Designing a minibinder for a DUF3331 protein

The target is a DUF3331 domain-containing protein from Paraburkholderia.

Target sequence: MRRRDAPSGPTIATPSQTPPRRVSVLDRPSHQALTVSWSDACSGHYGEQTWRLAYAKRNAVCVLTGVPIRKGDEVFRPRVKRNALPANWDRMILASKISF

Starting binder: MSARERERRLQRTTERVARRVADENEEEFRRNASEDNLDIQESLSEVLAEEGITDEAERLEVGQRALPRIFAILRARQ

All structures and binding outcomes here are computed predictions rather than measurements.

Trial 1. Problem: May I ask whether N37->E + Q64->R reduces the binder's hold on the target? Solution: No, the predicted hold becomes firmer. Binder position 37 still lacks a steady partner, while R64, like the glutamine, touches target L85 and hydrogen-bonds to its backbone. Binder D36 gains a salt bridge with target R82, which may help, though neither change can be credited alone. This variant becomes the template, the best design so far, on which further changes are made.

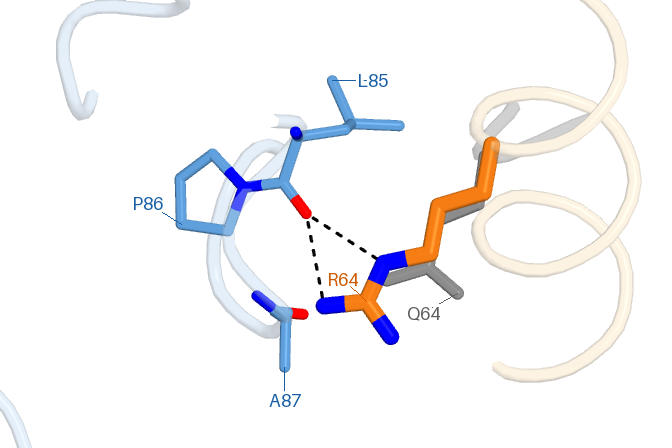
Q64->R beside target L85, P86 and A87, with the old side chain gray, the new one orange and target residues blue. Throughout, dashed lines are the polar contacts of just the one model drawn; the text counts only contacts that most of the models share.

Trial 2. Problem: Is the L44->R variant a stronger binder than the template, or a weaker one? Solution: A far weaker one, as modelled. Binder L44, in helix 2, rests against target L85 and W89, and a charged arginine probably suits that hydrophobic patch poorly. The variant cannot be placed reliably, so its contacts are unknown.

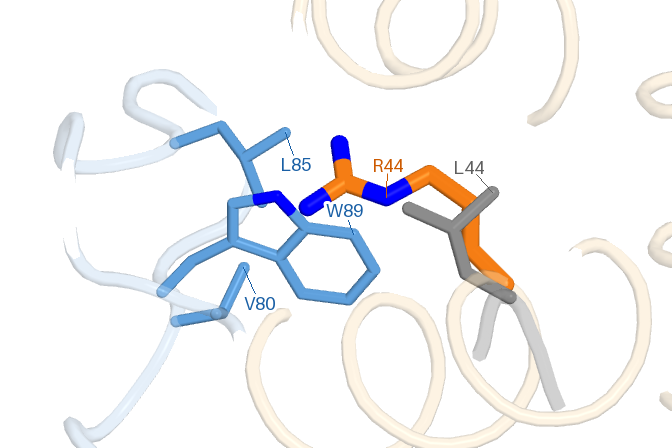
L44->R laid onto the earlier design's pose, near target V80, L85 and W89.

Trial 3. Problem: Does R59->V + R64->P give tighter, looser or the same binding? Solution: Much looser, by prediction. Binder position 59 trades its salt bridge with target D90 for packing against W89 and D90, while binder P64 leaves target L85 for W89. Proline may disrupt helix 3, but its effect is not isolated.

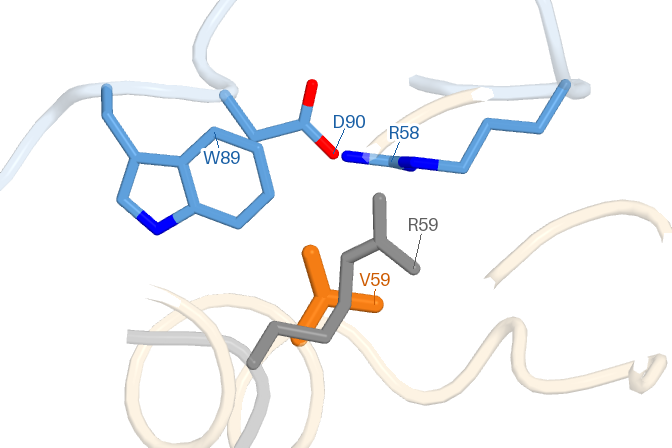
R59->V with target R58, W89 and D90.

Trial 4. Problem: Does T14->V reduce the binder's hold? Solution: No, the predicted hold is about the same. Neither side chain makes steady target contact from this spot in helix 1, and the template keeps threonine.

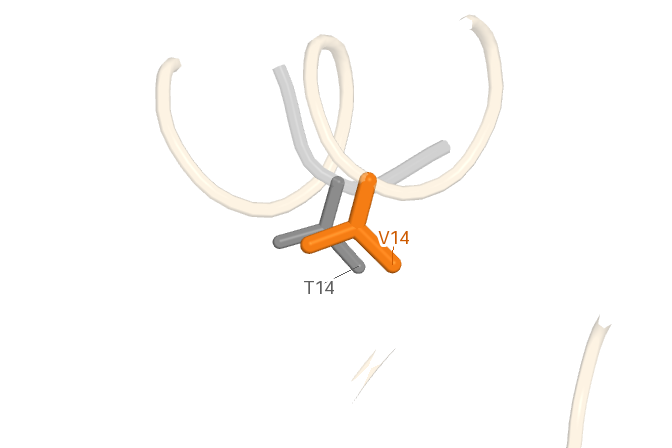
T14->V, with no target residue close enough to draw.

Trial 5. Problem: Which better describes the E35->L variant, stronger or weaker? Solution: Neither; it is expected to bind about equally. The binder's loop glutamate lies against target R82, which leucine only grazes. Binder D36 loses its salt bridge to that arginine, while binder E42 gains packing with target R77. The change is not kept.

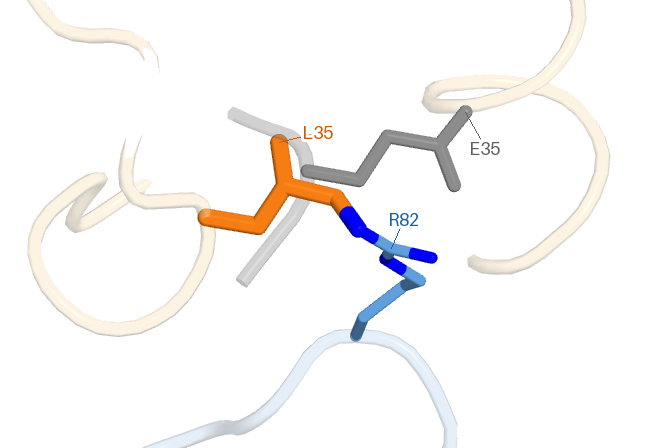
E35->L beside target R82.

Trial 6. Problem: What is the verdict on R59->K: tighter, looser or the same? Solution: Tighter, in the model. Lysine keeps the salt bridge with target D90 and sheds the arginine's close approach to target R58, plausibly easing repulsion. The binder's loop also engages: its D36 forms a backbone hydrogen bond with target R82, and its E37 pairs with target R52 and touches R79. This becomes the template.

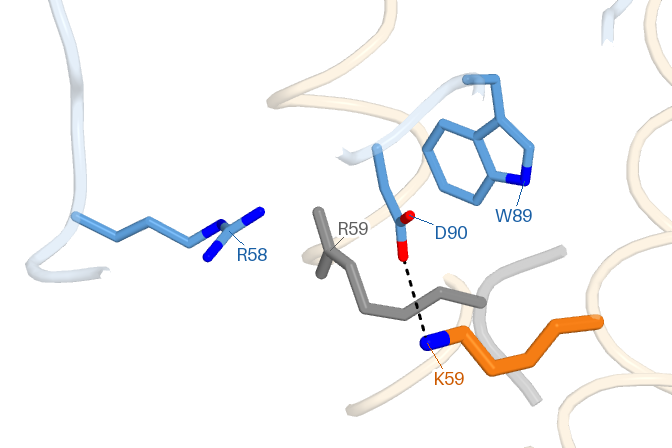
R59->K with target R58, W89 and D90.

Trial 7. Problem: Might L60->P reduce the binder's hold? Solution: Yes, the predicted hold drops greatly. Both side chains touch target A87, but binder D36 and E37 lose their new contacts. Proline lacks a backbone hydrogen-bond donor and may distort helix 3.

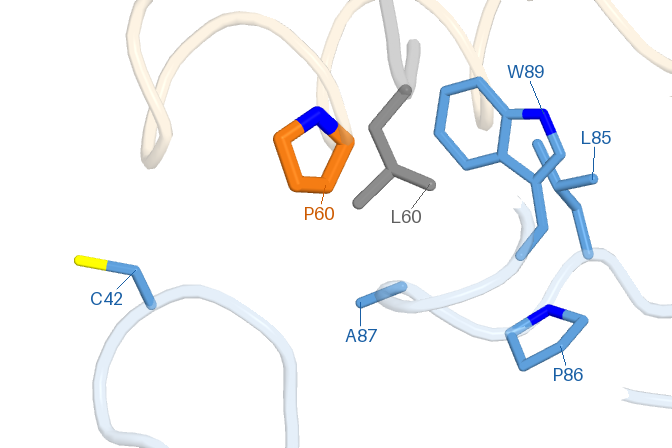
L60->P near target L85, P86, A87 and W89.

Trial 8. Problem: Is the E42->L variant stronger than the template, or weaker? Solution: Far weaker, as computed. Binder E42, in helix 2, touches target K57 and forms salt bridges with target R58 and R77. Leucine reaches target K57 and R77 but cannot pair with their charges, suggesting that this basic patch needs an acid.

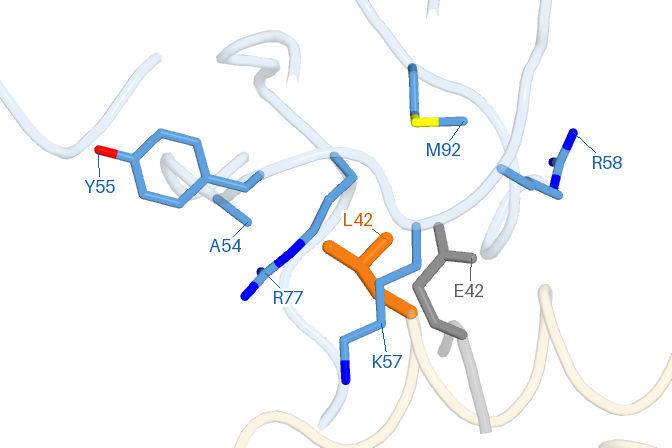
E42->L among target K57, R58 and R77.

Trial 9. Problem: Is binding tighter, looser or the same with D36->N? Solution: Looser, by prediction. The backbone hydrogen bond to target R82 disappears, and asparagine merely brushes target R79 and R82. Binder E37 also disengages. Negative charge may help seat the loop on this basic surface.

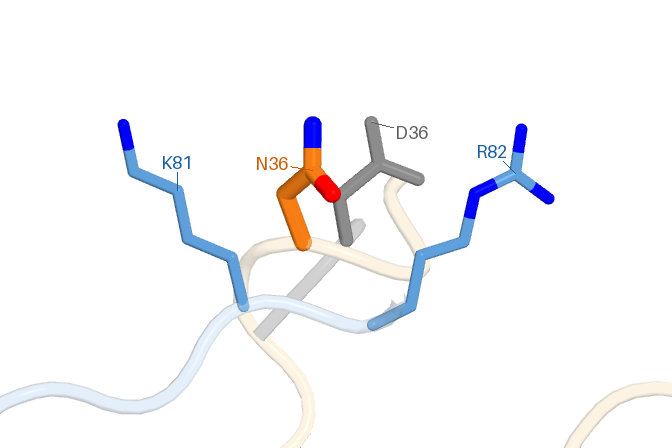
D36->N beside target K81 and R82.

Trial 10. Problem: Does S45->I + L67->Y weaken the binder's hold? Solution: Yes, the modelled hold is much reduced. Binder position 45 adds target R58 and D90 to its W89 contact. Binder L67 spans target V80, R82, N83, A84 and L85, whereas tyrosine keeps only V80 and L85. The ring may fit poorly, though either change could be responsible.

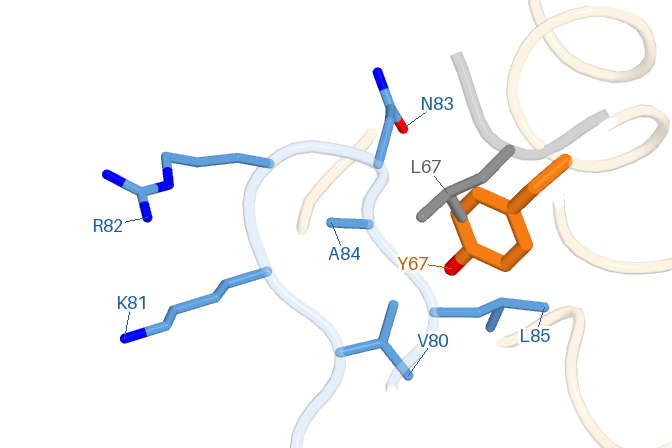
L67->Y along target V80 through L85.

Trial 11. Problem: Does L60->Y + R64->F make a stronger binder or a weaker one? Solution: A far weaker one, the model predicts. Binder Y60 extends from target A87 to P86 and L85, taking over the hydrogen bond to the L85 backbone, while binder F64 hardly reaches that residue. Binder D36 and E37 lose their contacts too, and the tyrosine's gains apparently cannot compensate.

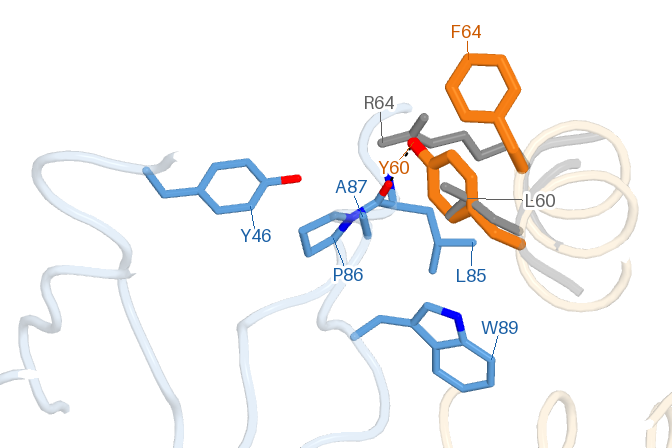
L60->Y + R64->F near target Y46, L85, P86, A87 and W89.

Trial 12. Problem: What is the verdict on L60->I + L67->M? Solution: Much looser predicted binding. Binder position 60 still touches target A87, but binder position 67 loses target N83 and A84, and the D36 and E37 contacts of the binder's loop vanish. Both changes are hydrophobic, so shape probably matters at one or both sites.

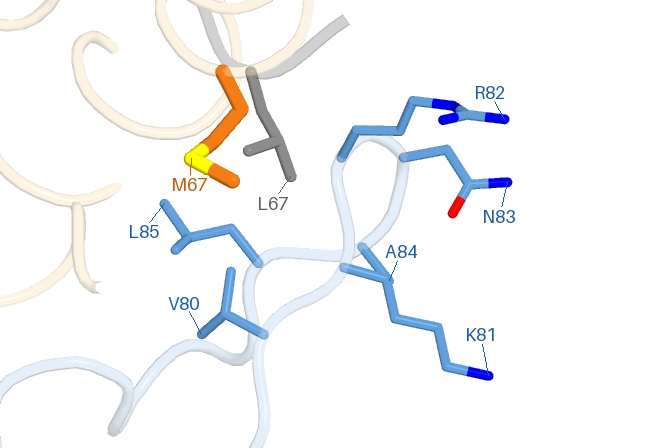
L67->M along target V80 through L85.

Trial 13. Problem: If I may ask, does E56->A reduce the hold? Solution: Yes, the predicted hold is reduced. Binder E56 sits near the like charge of target D90, whereas alanine has no steady contact. Removing repulsion might be expected to help, so local contacts do not explain the result. Farther away, binder D36 and E37 again disengage.

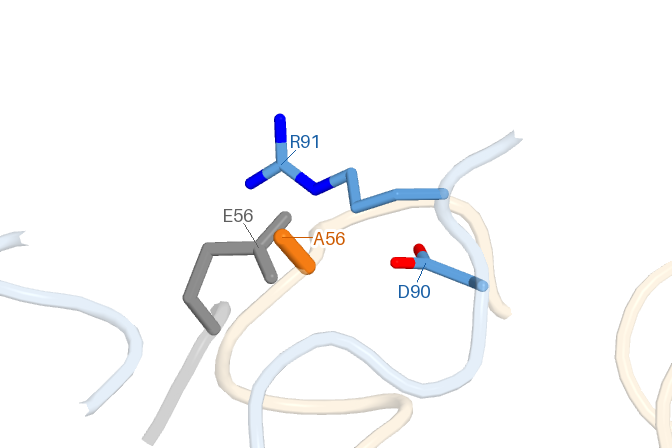
E56->A near target D90 and R91.

Trial 14. Problem: Which better describes the T13->A variant, stronger or weaker? Solution: Stronger, as modelled. Neither side chain steadily contacts the target, yet binder L38 gains a backbone hydrogen bond with target V80, binder D39 meets target R77, and binder E42 bonds to the backbone of target K57. Alanine favors helices and may act indirectly by steadying helix 1. This becomes the template.

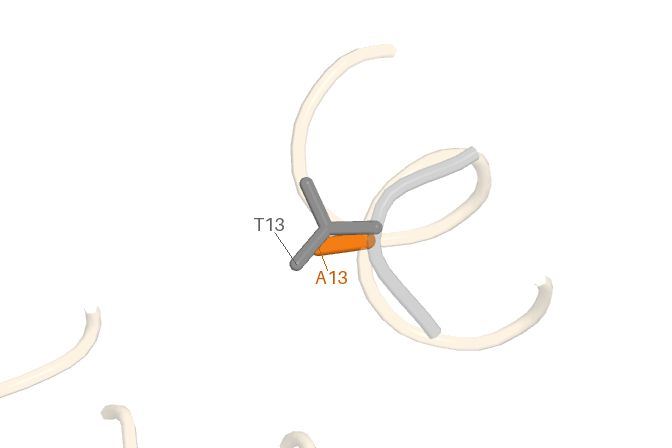
T13->A, with no target residue near enough to show.

Trial 15. Problem: Does L44->P + S45->R give tighter, looser or the same binding? Solution: Far looser, by prediction. Binder P44 keeps target W89 but loses L85. Binder R45 leaves target W89 and pairs with D90, while crowding the positive target R58. A distorted helix 2, repulsion or both could be responsible.

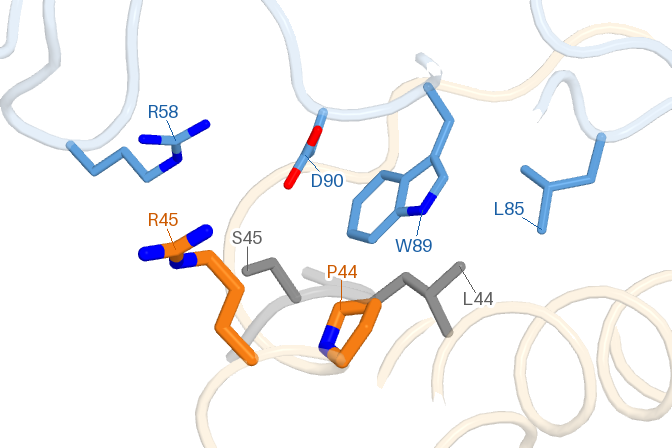
L44->P + S45->R with target R58, L85, W89 and D90.

Trial 16. Problem: Does E37->S reduce the binder's hold? Solution: Yes, the computed hold falls sharply. Serine loses glutamate's salt bridge with target R52 and its packing against target R79. Binder D36 and L38 also lose their backbone bonds to the target, suggesting that E37 anchors the loop.

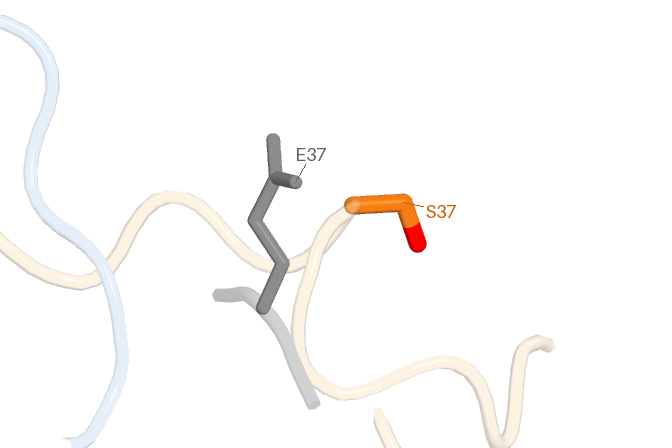
E37->S, with the old binder laid onto the new pose and no target residue close enough to draw.

Trial 17. Problem: Is the R64->K variant stronger or weaker? Solution: Neither; predicted binding is about equal. Lysine still lies against target L85 but drops the hydrogen bond to its backbone, so that bond appears dispensable. The template keeps arginine.

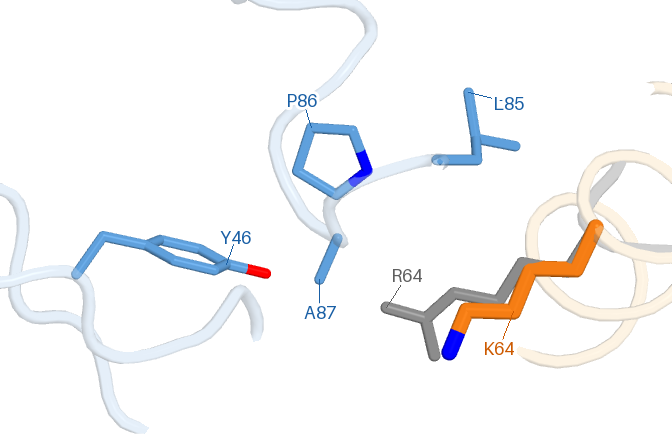
R64->K near target Y46, L85, P86 and A87.

Trial 18. Problem: Is binding tighter, looser or the same with D36->E + S45->F? Solution: About the same, in the model. Binder E36 loses the salt bridge to target K81 but keeps the backbone bond with target R82 and leans against it. Binder F45 retains target W89 and adds R58, while binder D39, Q41 and E42 give up some contacts. Gains and losses may cancel, and the template stands.

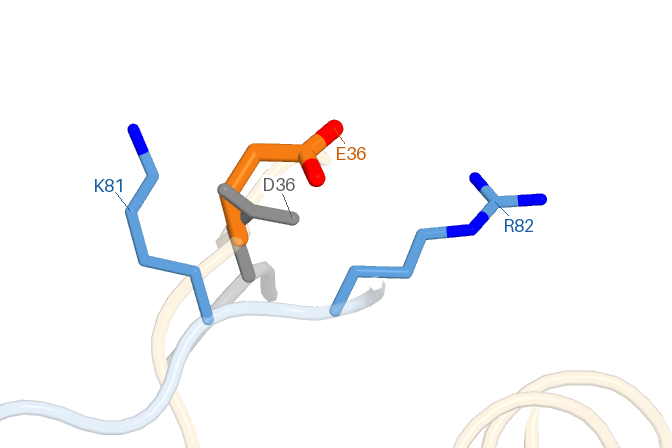
D36->E beside target K81 and R82.

Trial 19. Problem: Would E37->A reduce the binder's hold? Solution: Yes, the predicted hold is reduced. Like serine, alanine loses target R52 and R79, and the loop's backbone bonds to the target go too. This again points to glutamate as an anchor, though the contacts do not explain why alanine costs less.

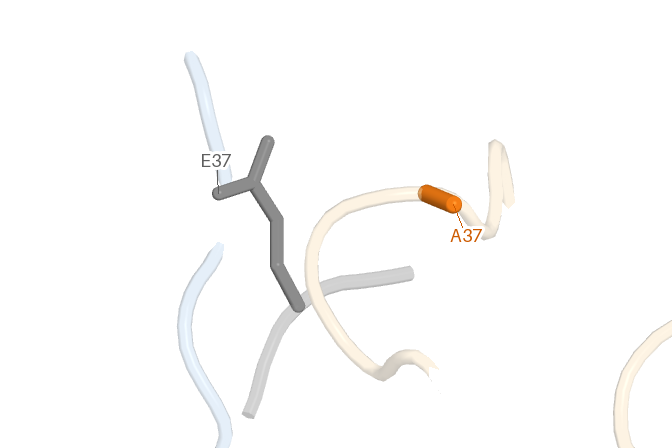
E37->A, with the old binder laid onto the new pose and no target residue near enough to show.

The best design comes from trial 14, carries T13->A + N37->E + R59->K + Q64->R, and is predicted to bind far better than the start.

Final binder: MSARERERRLQRATERVARRVADENEEEFRRNASEDELDIQESLSEVLAEEGITDEAEKLEVGRRALPRIFAILRARQ

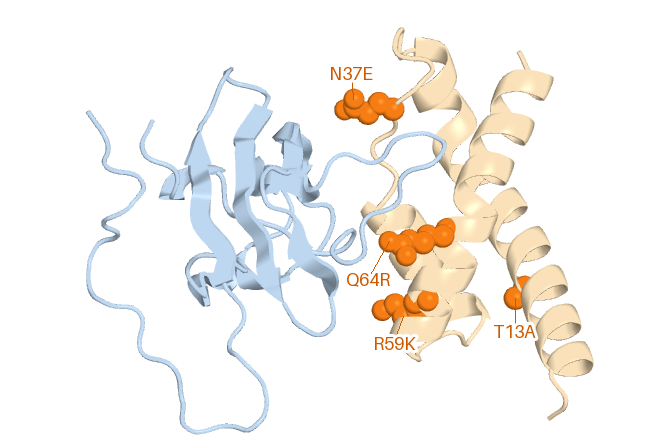
The final complex, with the target pale blue, the binder pale orange and side chains that differ from the start as orange spheres.

The predictions favor acidic binder residues facing the target's basic surface: E37 for target R52, E42 for target R58 and R77, and an acid at binder position 36 beside target R82. These accompany a loop that bonds backbone to backbone with target V80 and R82.

They also favor keeping the binder's leucines: L44 against target L85 and W89, L60 against target A87, and L67 against target V80, R82, A84 and L85. Binder Q41 and L48 touch target W89 as well, but are untested. In the binder, lysine is preferred at 59, arginine or lysine serves at 64, and alanine helps at 13, away from the interface.

The predictions argue against prolines in the binder's contacting helices, arginine at 44, and removing the acids at 36, 37, 42 or 56. Aromatic rings at 60, 64 and 67 also warrant caution, although they appear only in paired changes.